The surface this antibody Fv covers on the biotin carboxyl carrier protein of acetyl-CoA carboxylase, from the Bacteroidota/Chlorobiota group, is a patch of strands and loops. A phenylalanine and several aliphatic side chains lie there among lysines and acidic residues.

Target sequence: MEEKAKKPRFKSITVDETTYKTYTTKKFDERKPWEPDNPFKMVTFIPGTILKIFVKEGQEVKKGDTLLILEAMKMENEILAEINAKVKKIHAKVGDKIPKDYLFIEFE

Starting Fv: VH: QVQLVQSGAEVKKPGASVKVSCKASGYTFTDYAINWVRQAPGQGLEWMGEIIHPDDNTYYDEKFQGRVTMTRDTSISTAYMELSRLRSDDTAVYYCARTNILRREGMDYWGQGTTVTVSS VL: DIQMTQSPSFLSASVGDRVTITCRASQSVLSYLAWYQQKPEKAPKRLIYKASTLQSGVPSRFSGSGSGTEFTLTISSLQPEDFATYYCQQYRGTTGTFGQGTKLEIK

This is the structural model for those sequences.
Amino acid sequence: MEEKAKKPRFKSITVDETTYKTYTTKKFDERKPWEPDNPFKMVTFIPGTILKIFVKEGQEVKKGDTLLILEAMKMENEILAEINAKVKKIHAKVGDKIPKDYLFIEFE
Amino acid sequence: QVQLVQSGAEVKKPGASVKVSCKASGYTFTDYAINWVRQAPGQGLEWMGEIIHPDDNTYYDEKFQGRVTMTRDTSISTAYMELSRLRSDDTAVYYCARTNILRREGMDYWGQGTTVTVSS
Amino acid sequence: DIQMTQSPSFLSASVGDRVTITCRASQSVLSYLAWYQQKPEKAPKRLIYKASTLQSGVPSRFSGSGSGTEFTLTISSLQPEDFATYYCQQYRGTTGTFGQGTKLEIK
């Protein structure tokens, strides 16, 4: 759970932590580069199967709206919108088995 | 006012099919999924499945897979449930109920129910 | 499939009593749980959704609590109109499974 913050870099950064993904990483100057996830691109963290899709391309969604159900590790997981946005592209369909780090929805 | 009005009671013989309609009014029909729930005499509620936008995707409980078909016609705000190869234990009241597709808050409005009796 | 088990199946109580009905899920449903009230020959009526959110127009003597696998519906002071059958329903994922119901009768 918690905490520890620690990374020693300072130019103008908060060392910790540590919550940014490597597949969206962009390098900062040599100190301690990390970048936040791009909220307009949704990428899987674990492999799974698409069981149900609630949105279509062009649809407006609000933070907290359900986008789809992903079965992973024998659990059905609700995937929710993290921002208010419009669905630009859906790269998956019901029944697809998708790998980790797969871009399945883009927003605009 | 939100309203779901179902077709009238049906009496069927074993082996036949029944198609129950559910006409919606008072809301944007395509913002909500339509669920079908049945209740045999003296028994509890049994979820059968739902039909959702987009593309009228359907999701059925495995007990009914292969015998149930759910459809809808958005031009008249009406959903349909068809159950085939009826048996006497399909005798029940069949309800339609809506759920908000994106917010997913359970079934807030229900139809009045349609009694289907299956007897020789 | 997620199984939902209610307890008790049957409950006899007096007006003014505090009544508690429990619903247990075979695996976590997070907070995707609703409670319904059904009177004879009527369609069910939603009382609570998202485990603890009271439906507008439902009296405040009704409350819901719990998350994960165990949930409780409480009626703090039973009224004559509360005698009915109560159902929980999970709606996590792709199904909408109901518990078997709890019939609440007047003592």
């Amino acid at each position: 759970m918690e905490e520890k913050a620690k990374k020693p870099r300072f130019k103008s950064i908060t060392v910790d932590e540590t919550t940014y993904k490597t597949y969206t990483t962009k390098k900062f100057d040599e100190r301690k580069p990390w970048e936040p996830d791009n909220p307009f691109k949704m990428v899987t963290f674990i492999p799974g199967t698409i069981l149900k899709i609630f949105v279509k391309e062009g649809q407006e969604v609000k933070k907290g709206d359900t986008l789809l159900i992903l079965e992973a590790m024998k659990m059905e997981n609700e995937i929710l919108a993290e921002i208010n946005a419009k669905v630009k592209k859906i790269h998956a369909k019901v029944g697809d088995k998708i790998p980790k780090d797969y871009l399945f929805i883009e927003f605009e | 006012q939100v309203q779901l009005v179902q077709s009238g009671a049906e009496v069927k013989k074993p082996g036949a099919s029944v198609k129950v309609s559910c006409k919606a009014s008072g809301y944007t029909f395509t913002d909500y999924a339509i669920n079908w729930v049945r209740q045999a005499p003296g028994q509890g509620l049994e979820w059968m499945g739902e039909i959702i936008h987009p593309d009228d995707n359907t999701y059925y409980d495995e007990k009914f897979q292969g015998r149930v078909t759910m459809t809808r016609d958005t031009s008249i705000s009406t959903a349909y449930m068809e159950l085939s190869r009826l048996r006497s234990d399909d005798t029940a009241v069949y309800y339609c109920a809506r759920t908000n597709i994106l917010r997913r808050e359970g079934m807030d409005y229900w139809g009045q129910g349609t009694t289907v009796t299956v007897s020789s | 499939d997620i199984q939902m088990t209610q307890s008790p199946s049957f409950l006899s109580a007096s007006v003014g009593d505090r009544v508690t009905i429990t619903c247990r899920a075979s695996q976590s449903v997070l907070s995707y749980l609703a409670w319904y009230q059904q009177k004879p020959e009527k369609a069910p009526k939603r009382l609570i959704y998202k485990a603890s959110t009271l439906q507008s127009g439902v009296p405040s003597r009704f409350s819901g609590s719990g998350s994960g696998t165990e949930f409780t519906l409480t009626i703090s002071s039973l009224q004559p109109e509360d005698f009915a059958t109560y159902y929980c329903q999970q709606y996590r994922g792709t199904t909408g499974t109901f518990g078997q119901g709890t019939k609440l009768e007047i003592k």

Binder residues are marked VH or VL, and all others belong to the target. Numbering runs sequentially along each chain, without an antibody numbering scheme. Every gain, loss or lack of effect, like every structure, is computed rather than measured. Each mutant is made from the running best, initially the starting Fv, and compared with it.

With VL T94→R, in CDR-L3, predicted binding is essentially unchanged. Threonine rests against target L51 and K52 and makes a backbone hydrogen bond to E76. Arginine keeps that bond and trades the packing for a salt bridge with E76 and a backbone hydrogen bond to K52. The exchange appears to even out, and threonine stays.

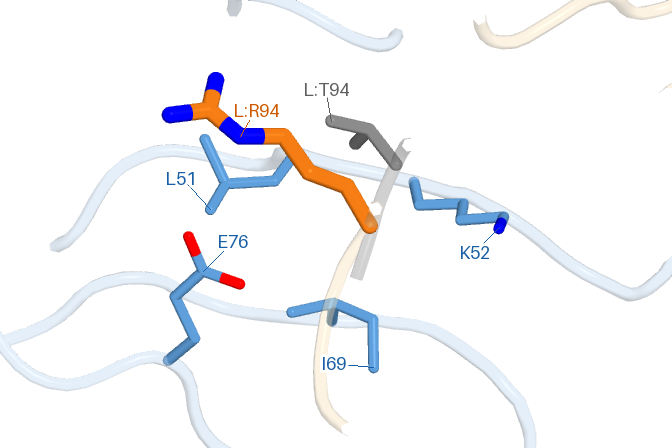
VL T94→R near target L51, K52 and E76, with the old side chain gray, the new one orange and target residues blue. The close-ups each come from a single predicted structure, whose polar contacts are dashed; some don't hold up in repeat predictions, and the text doesn't count them.

VH Y59→Q, in CDR-H2, is expected to hurt. The tyrosine lies against target K52, whereas the glutamine mutant cannot be placed reliably on the target. A broad ring may support the lysine's hydrocarbon stem better than a flexible amide does, so this loss could reflect poorer packing.

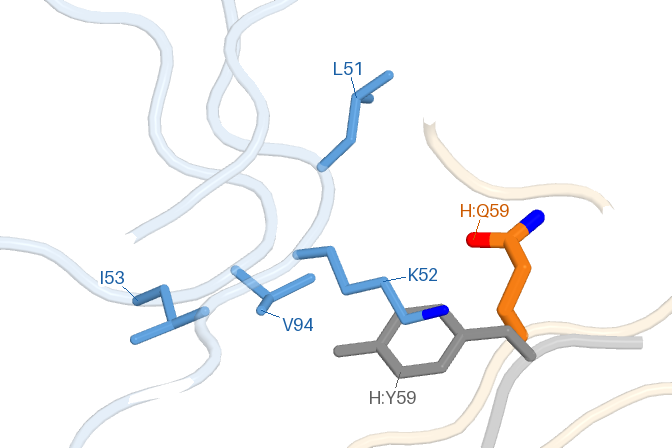
VH Y59→Q with target L51, K52, I53 and V94.

VL G93→K, in CDR-L3, gives a predicted loss. Glycine hydrogen-bonds through its backbone to target E78. Lysine might seem a natural partner for that acid, but the mutant has no dependable modelled pose. The loop may need glycine's small size or backbone freedom.

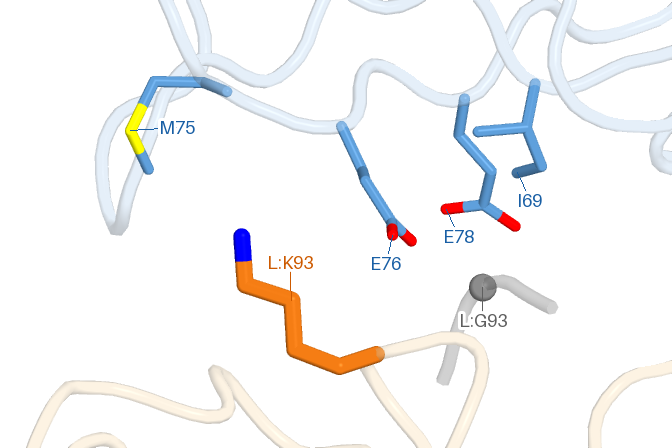
VL G93→K beside target I69, E76 and E78.

With VL L30→K, in CDR-L1, predicted affinity increases greatly. Leucine has no consistent contact with the target, while lysine reaches E78, lying against it and forming a salt bridge. VL T94 meanwhile loses its backbone hydrogen bond to E76. The benefit could come from adding the charge or from removing a hydrophobic side chain that has no partner. This mutant becomes the running best.

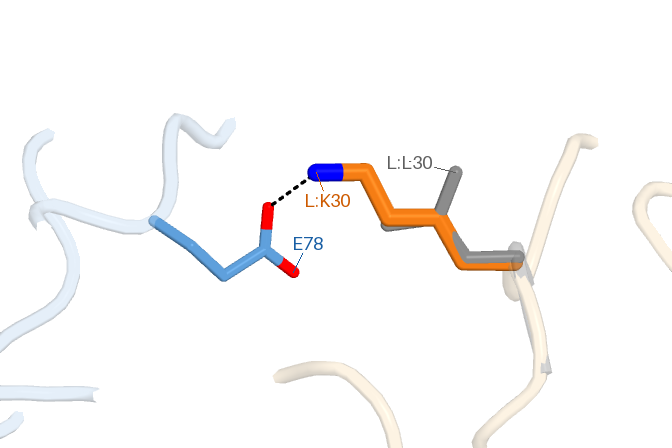
VL L30→K and target E78, with the old binder laid onto the new pose.

The VH L102→K mutant, altered in CDR-H3, is expected to be a much weaker binder. Leucine sits against target Q59 and D65. Lysine touches V55, forms a salt bridge with D65 and hydrogen-bonds to the backbones of E60 and T66. Elsewhere, VH R104 loses its hydrogen bond to T66 and VL R92 its packing against E78. Those losses, and the cost of stripping water from a charge, may outweigh the attractive-looking new contacts.

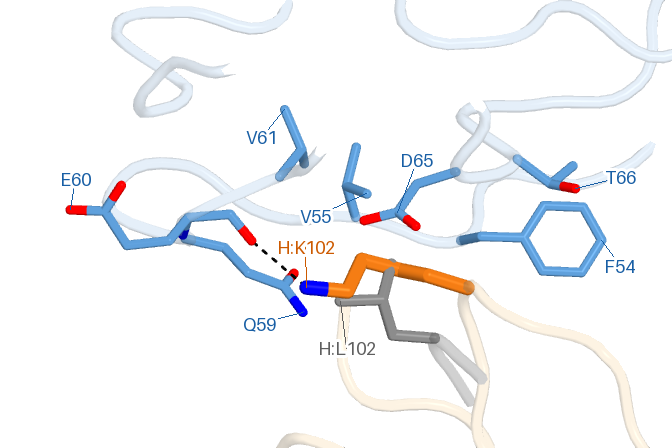
VH L102→K among target V55, Q59, E60, D65 and T66.

VH R104→Y, also in CDR-H3, brings a large predicted loss. Arginine lies along target F54 and T66 and hydrogen-bonds to the threonine. Tyrosine retains only the F54 contact, and VL R92 stops packing against E78. Arginine probably suits this spot because its long stem and polar tip can serve an aromatic neighbour and a polar one at once.

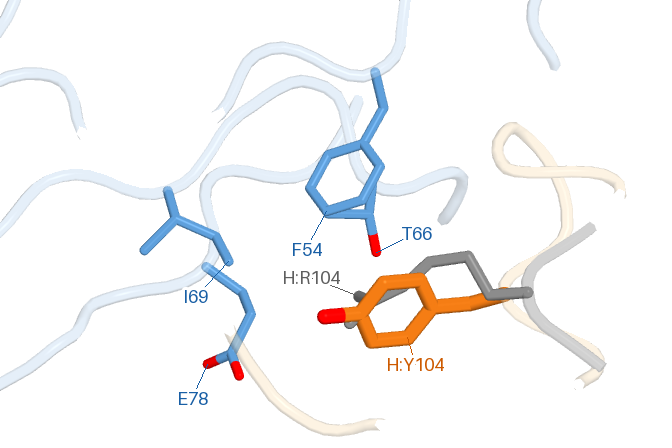
VH R104→Y with target F54, T66 and E78.

For VL G93→E, predicted binding is sharply reduced. In the running best, the glycine backbone hydrogen-bonds to target K52; with glutamate, no trustworthy pose emerges. Since side chains of either charge fare poorly here, crowding or loop shape is a likelier explanation than charge alone, though nearby target acids could add repulsion.

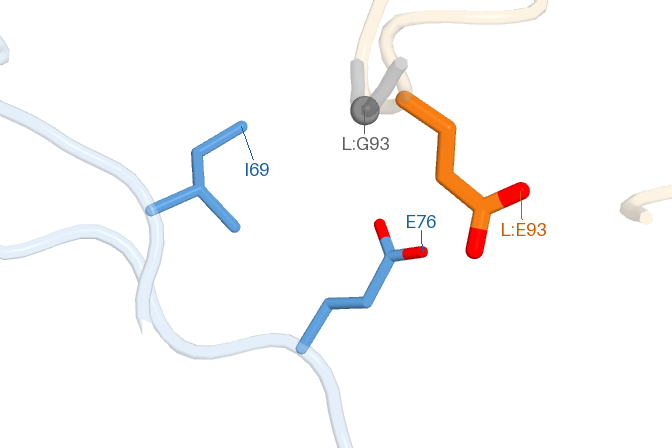
VL G93→E near target I69 and E76, with the mutant laid onto the earlier design's pose.

VL Y32→I, in CDR-L1, is expected to hurt considerably. Tyrosine hydrogen-bonds to target T66, while isoleucine only grazes E78. VH R104 exchanges its T66 hydrogen bond for a salt bridge with E78, and VL R92 loses both its packing and its salt bridge there. The tyrosine seems to help organize a polar network shared by the two chains.

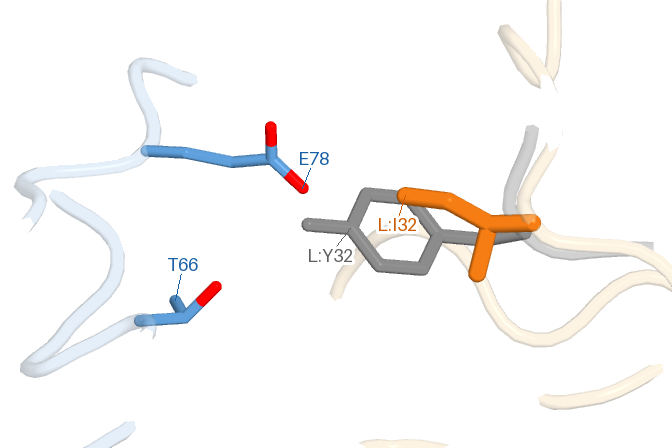
VL Y32→I with target T66 and E78.

With VL Y32→L, predicted affinity decreases. The hydrogen bond to target T66 again disappears, leucine scarcely reaches E78, and the binder shifts on the target. Together, the two aliphatic replacements suggest that hydrophobic bulk cannot substitute for tyrosine's reach and hydroxyl group.

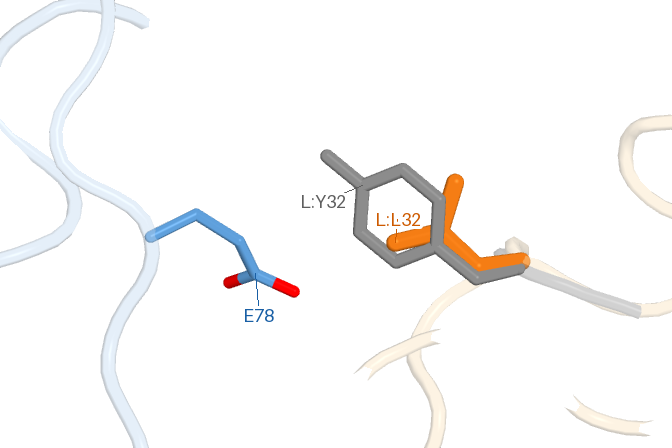
VL Y32→L and target E78, with the old binder superimposed on the new pose.

VH I101→W, in CDR-H3, produces a predicted loss. Isoleucine nestles against target F54, but tryptophan, for all its size, merely brushes I53 and F54. VH L102 picks up contacts with V55 and K56, while VH P54 loses its contact with K56. The large ring may fit too awkwardly to make use of its surface.

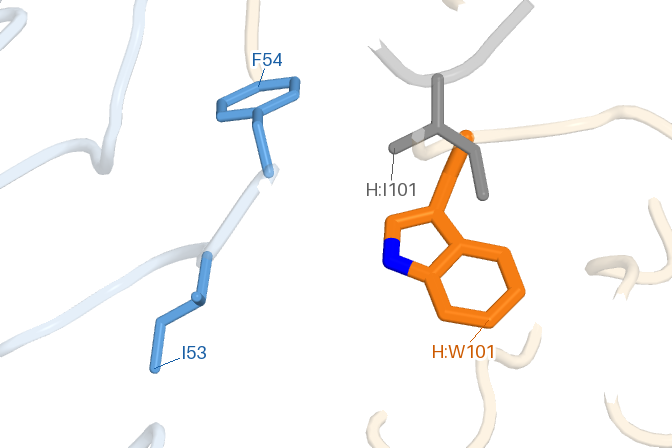
VH I101→W beside target I53 and F54.

The VH I101→F mutant is expected to be a weaker binder. Phenylalanine contacts target F54 just as isoleucine does, while at E78, VH R104 gains a salt bridge and VL R92 loses its packing. These contacts do not clearly explain the result, although both aromatic replacements point toward a preference for a compact side chain.

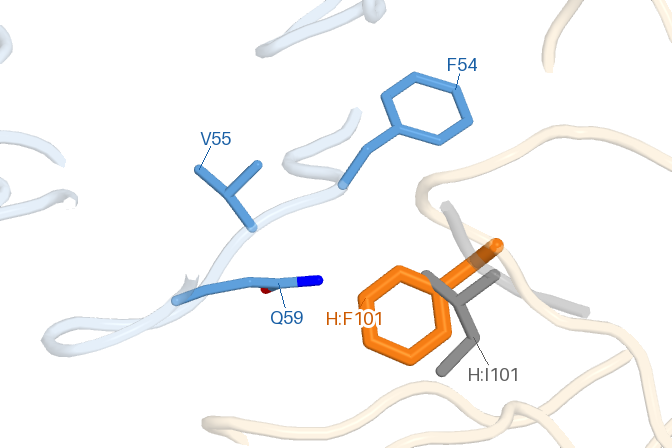
VH I101→F near target F54, V55 and Q59.

VH P54→V, in CDR-H2, is expected to help. Proline touches only target K56, whereas valine, in a shifted pose, lies across I53, F54 and V55. VH H53 also gains a hydrogen bond to Q59, and VH L102 meets V55. Valine plausibly matches this hydrophobic stretch, and releasing proline's backbone constraint may let the loop settle. The edit joins VL L30→K in the running best.

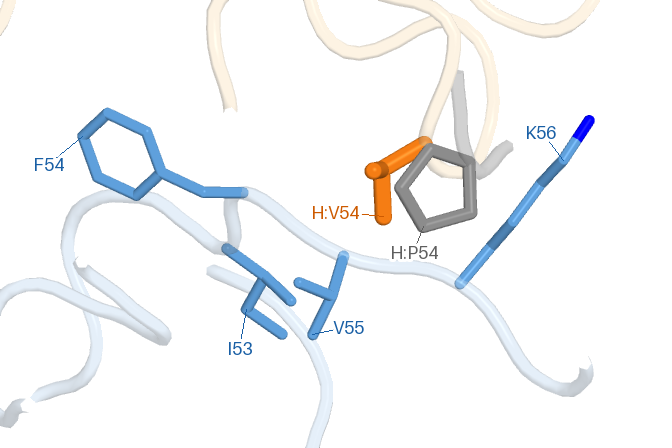
VH P54→V with target I53, F54, V55 and K56, the old binder laid onto the new pose.

VH L102→P leaves predicted binding about the same. Leucine now contacts target V55, Q59, V61 and D65; proline contacts F54, V55 and D65 and makes a backbone-to-backbone hydrogen bond with T66. Neighbouring contacts are both gained and lost. Set beside the lysine mutant, this suggests that the position tolerates a different nonpolar shape better than a positive charge. Leucine is retained.

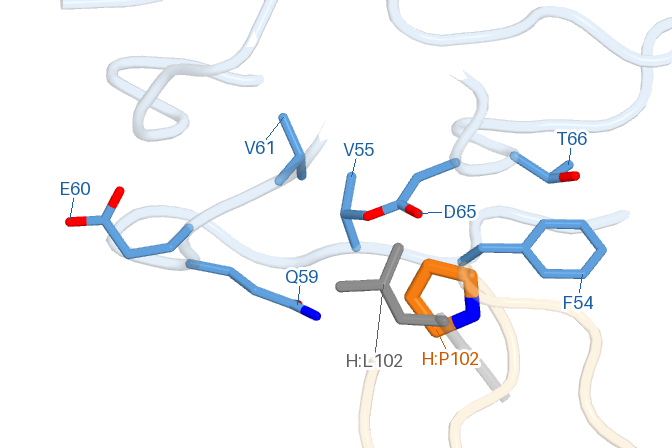
VH L102→P among target F54, V55, Q59, V61, D65 and T66.

With VH N57→D, in CDR-H2, predicted affinity decreases steeply. Asparagine rests on target V94, while aspartate makes only glancing contact with I53. The pose moves and, despite some new contacts, VH T30 and VH D31 lose their bonds to K56, as does VH H53 to Q59. The two side chains are similar in size, so a negative charge beside nonpolar residues is a plausible cause.

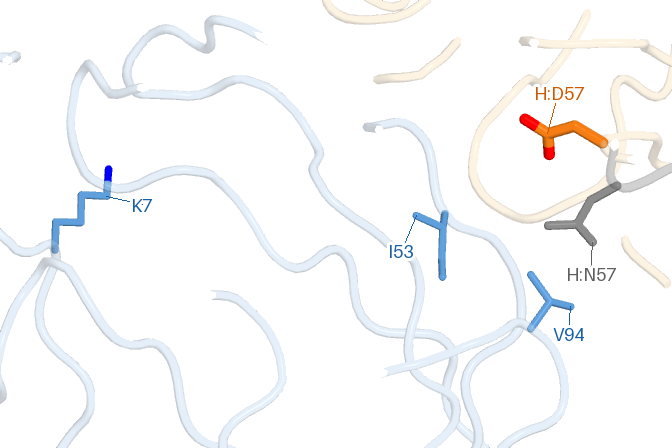
VH N57→D with target K7, I53 and V94.

VL K30→G is predicted to be roughly neutral. Glycine gives up lysine's salt bridge with target E78 and has no lasting contact of its own. VL R92 also loses its bridge to E78 but bonds to the E76 backbone, and VL Y32 settles against E78. These adjustments may compensate, or the earlier gain here may owe more to removing leucine than to adding charge. The running best keeps lysine.

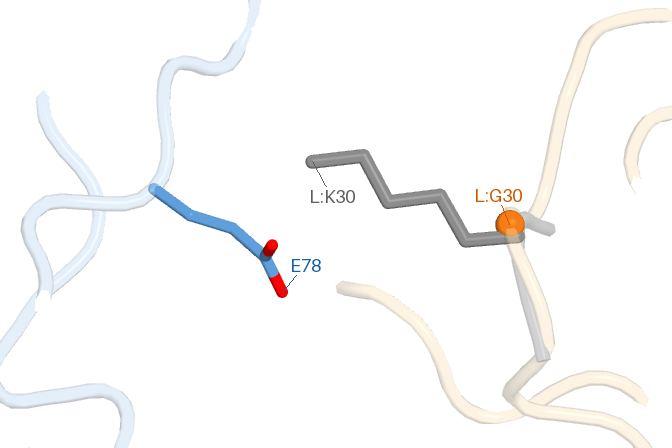
VL K30→G and target E78.

VL R92→F, in CDR-L3, yields a predicted gain. Arginine's salt bridge with target E78 gives way to a ring lying against E76 and E78. As the pose shifts, VL Y32 packs against and hydrogen-bonds to E78, and VL T94 meets L51, although VH bonds to K56 and Q59 are lost. With other partners available for the charge on E78, covering the glutamates' carbon stems may be worth more than another salt bridge. This edit is carried forward.

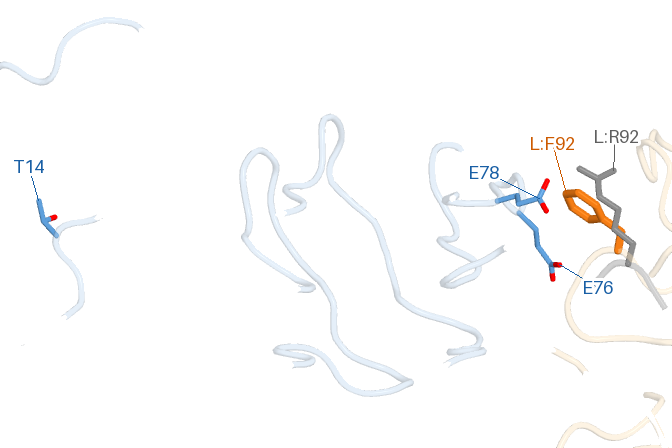
VL R92→F beside target T14, E76 and E78.

The best design overall combines VL L30→K, VH P54→V and VL R92→F. It is expected to be a much stronger binder than the starting Fv, and its interface is modelled with confidence.

Final Fv: VH: QVQLVQSGAEVKKPGASVKVSCKASGYTFTDYAINWVRQAPGQGLEWMGEIIHVDDNTYYDEKFQGRVTMTRDTSISTAYMELSRLRSDDTAVYYCARTNILRREGMDYWGQGTTVTVSS VL: DIQMTQSPSFLSASVGDRVTITCRASQSVKSYLAWYQQKPEKAPKRLIYKASTLQSGVPSRFSGSGSGTEFTLTISSLQPEDFATYYCQQYFGTTGTFGQGTKLEIK

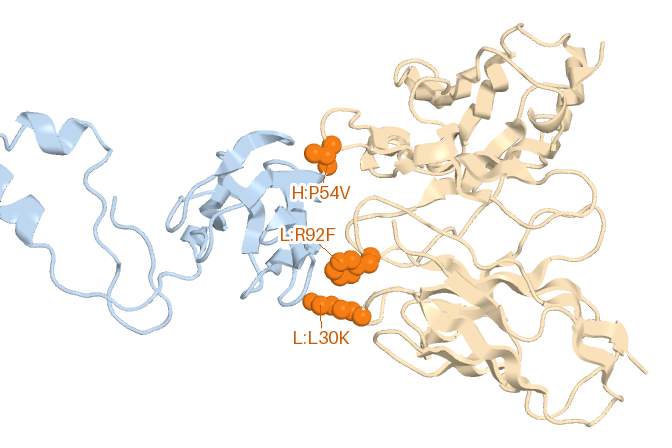
The final complex, with the target pale blue, the binder pale orange, and VL K30, VH V54 and VL F92 as orange spheres.

The predictions favor compact nonpolar side chains over the target's I53–V55 stretch: valine at VH 54 and isoleucine at VH 101, with leucine or proline nearby at VH 102. VH R104 links F54 to polar T66 and E78, a role suited to its length and charged tip. Target K52 is met by the ring of VH Y59, together with VH I52 and a salt bridge from VH E50, the latter two untested by edits.

Around target E76 and E78, the predictions favor tyrosine at VL 32, phenylalanine at VL 92 and glycine at VL 93. There is more latitude at VL 30, where lysine or glycine appears preferable to leucine, and at VL 94, which accepts threonine or arginine. They argue against aromatic rings at VH 101 and VH 104, aliphatic replacements at VL 32, glutamine at VH 59, aspartate at VH 57, lysine at VH 102 and either charge at VL 93. On this surface, an added salt bridge alone is a poor guide to predicted affinity.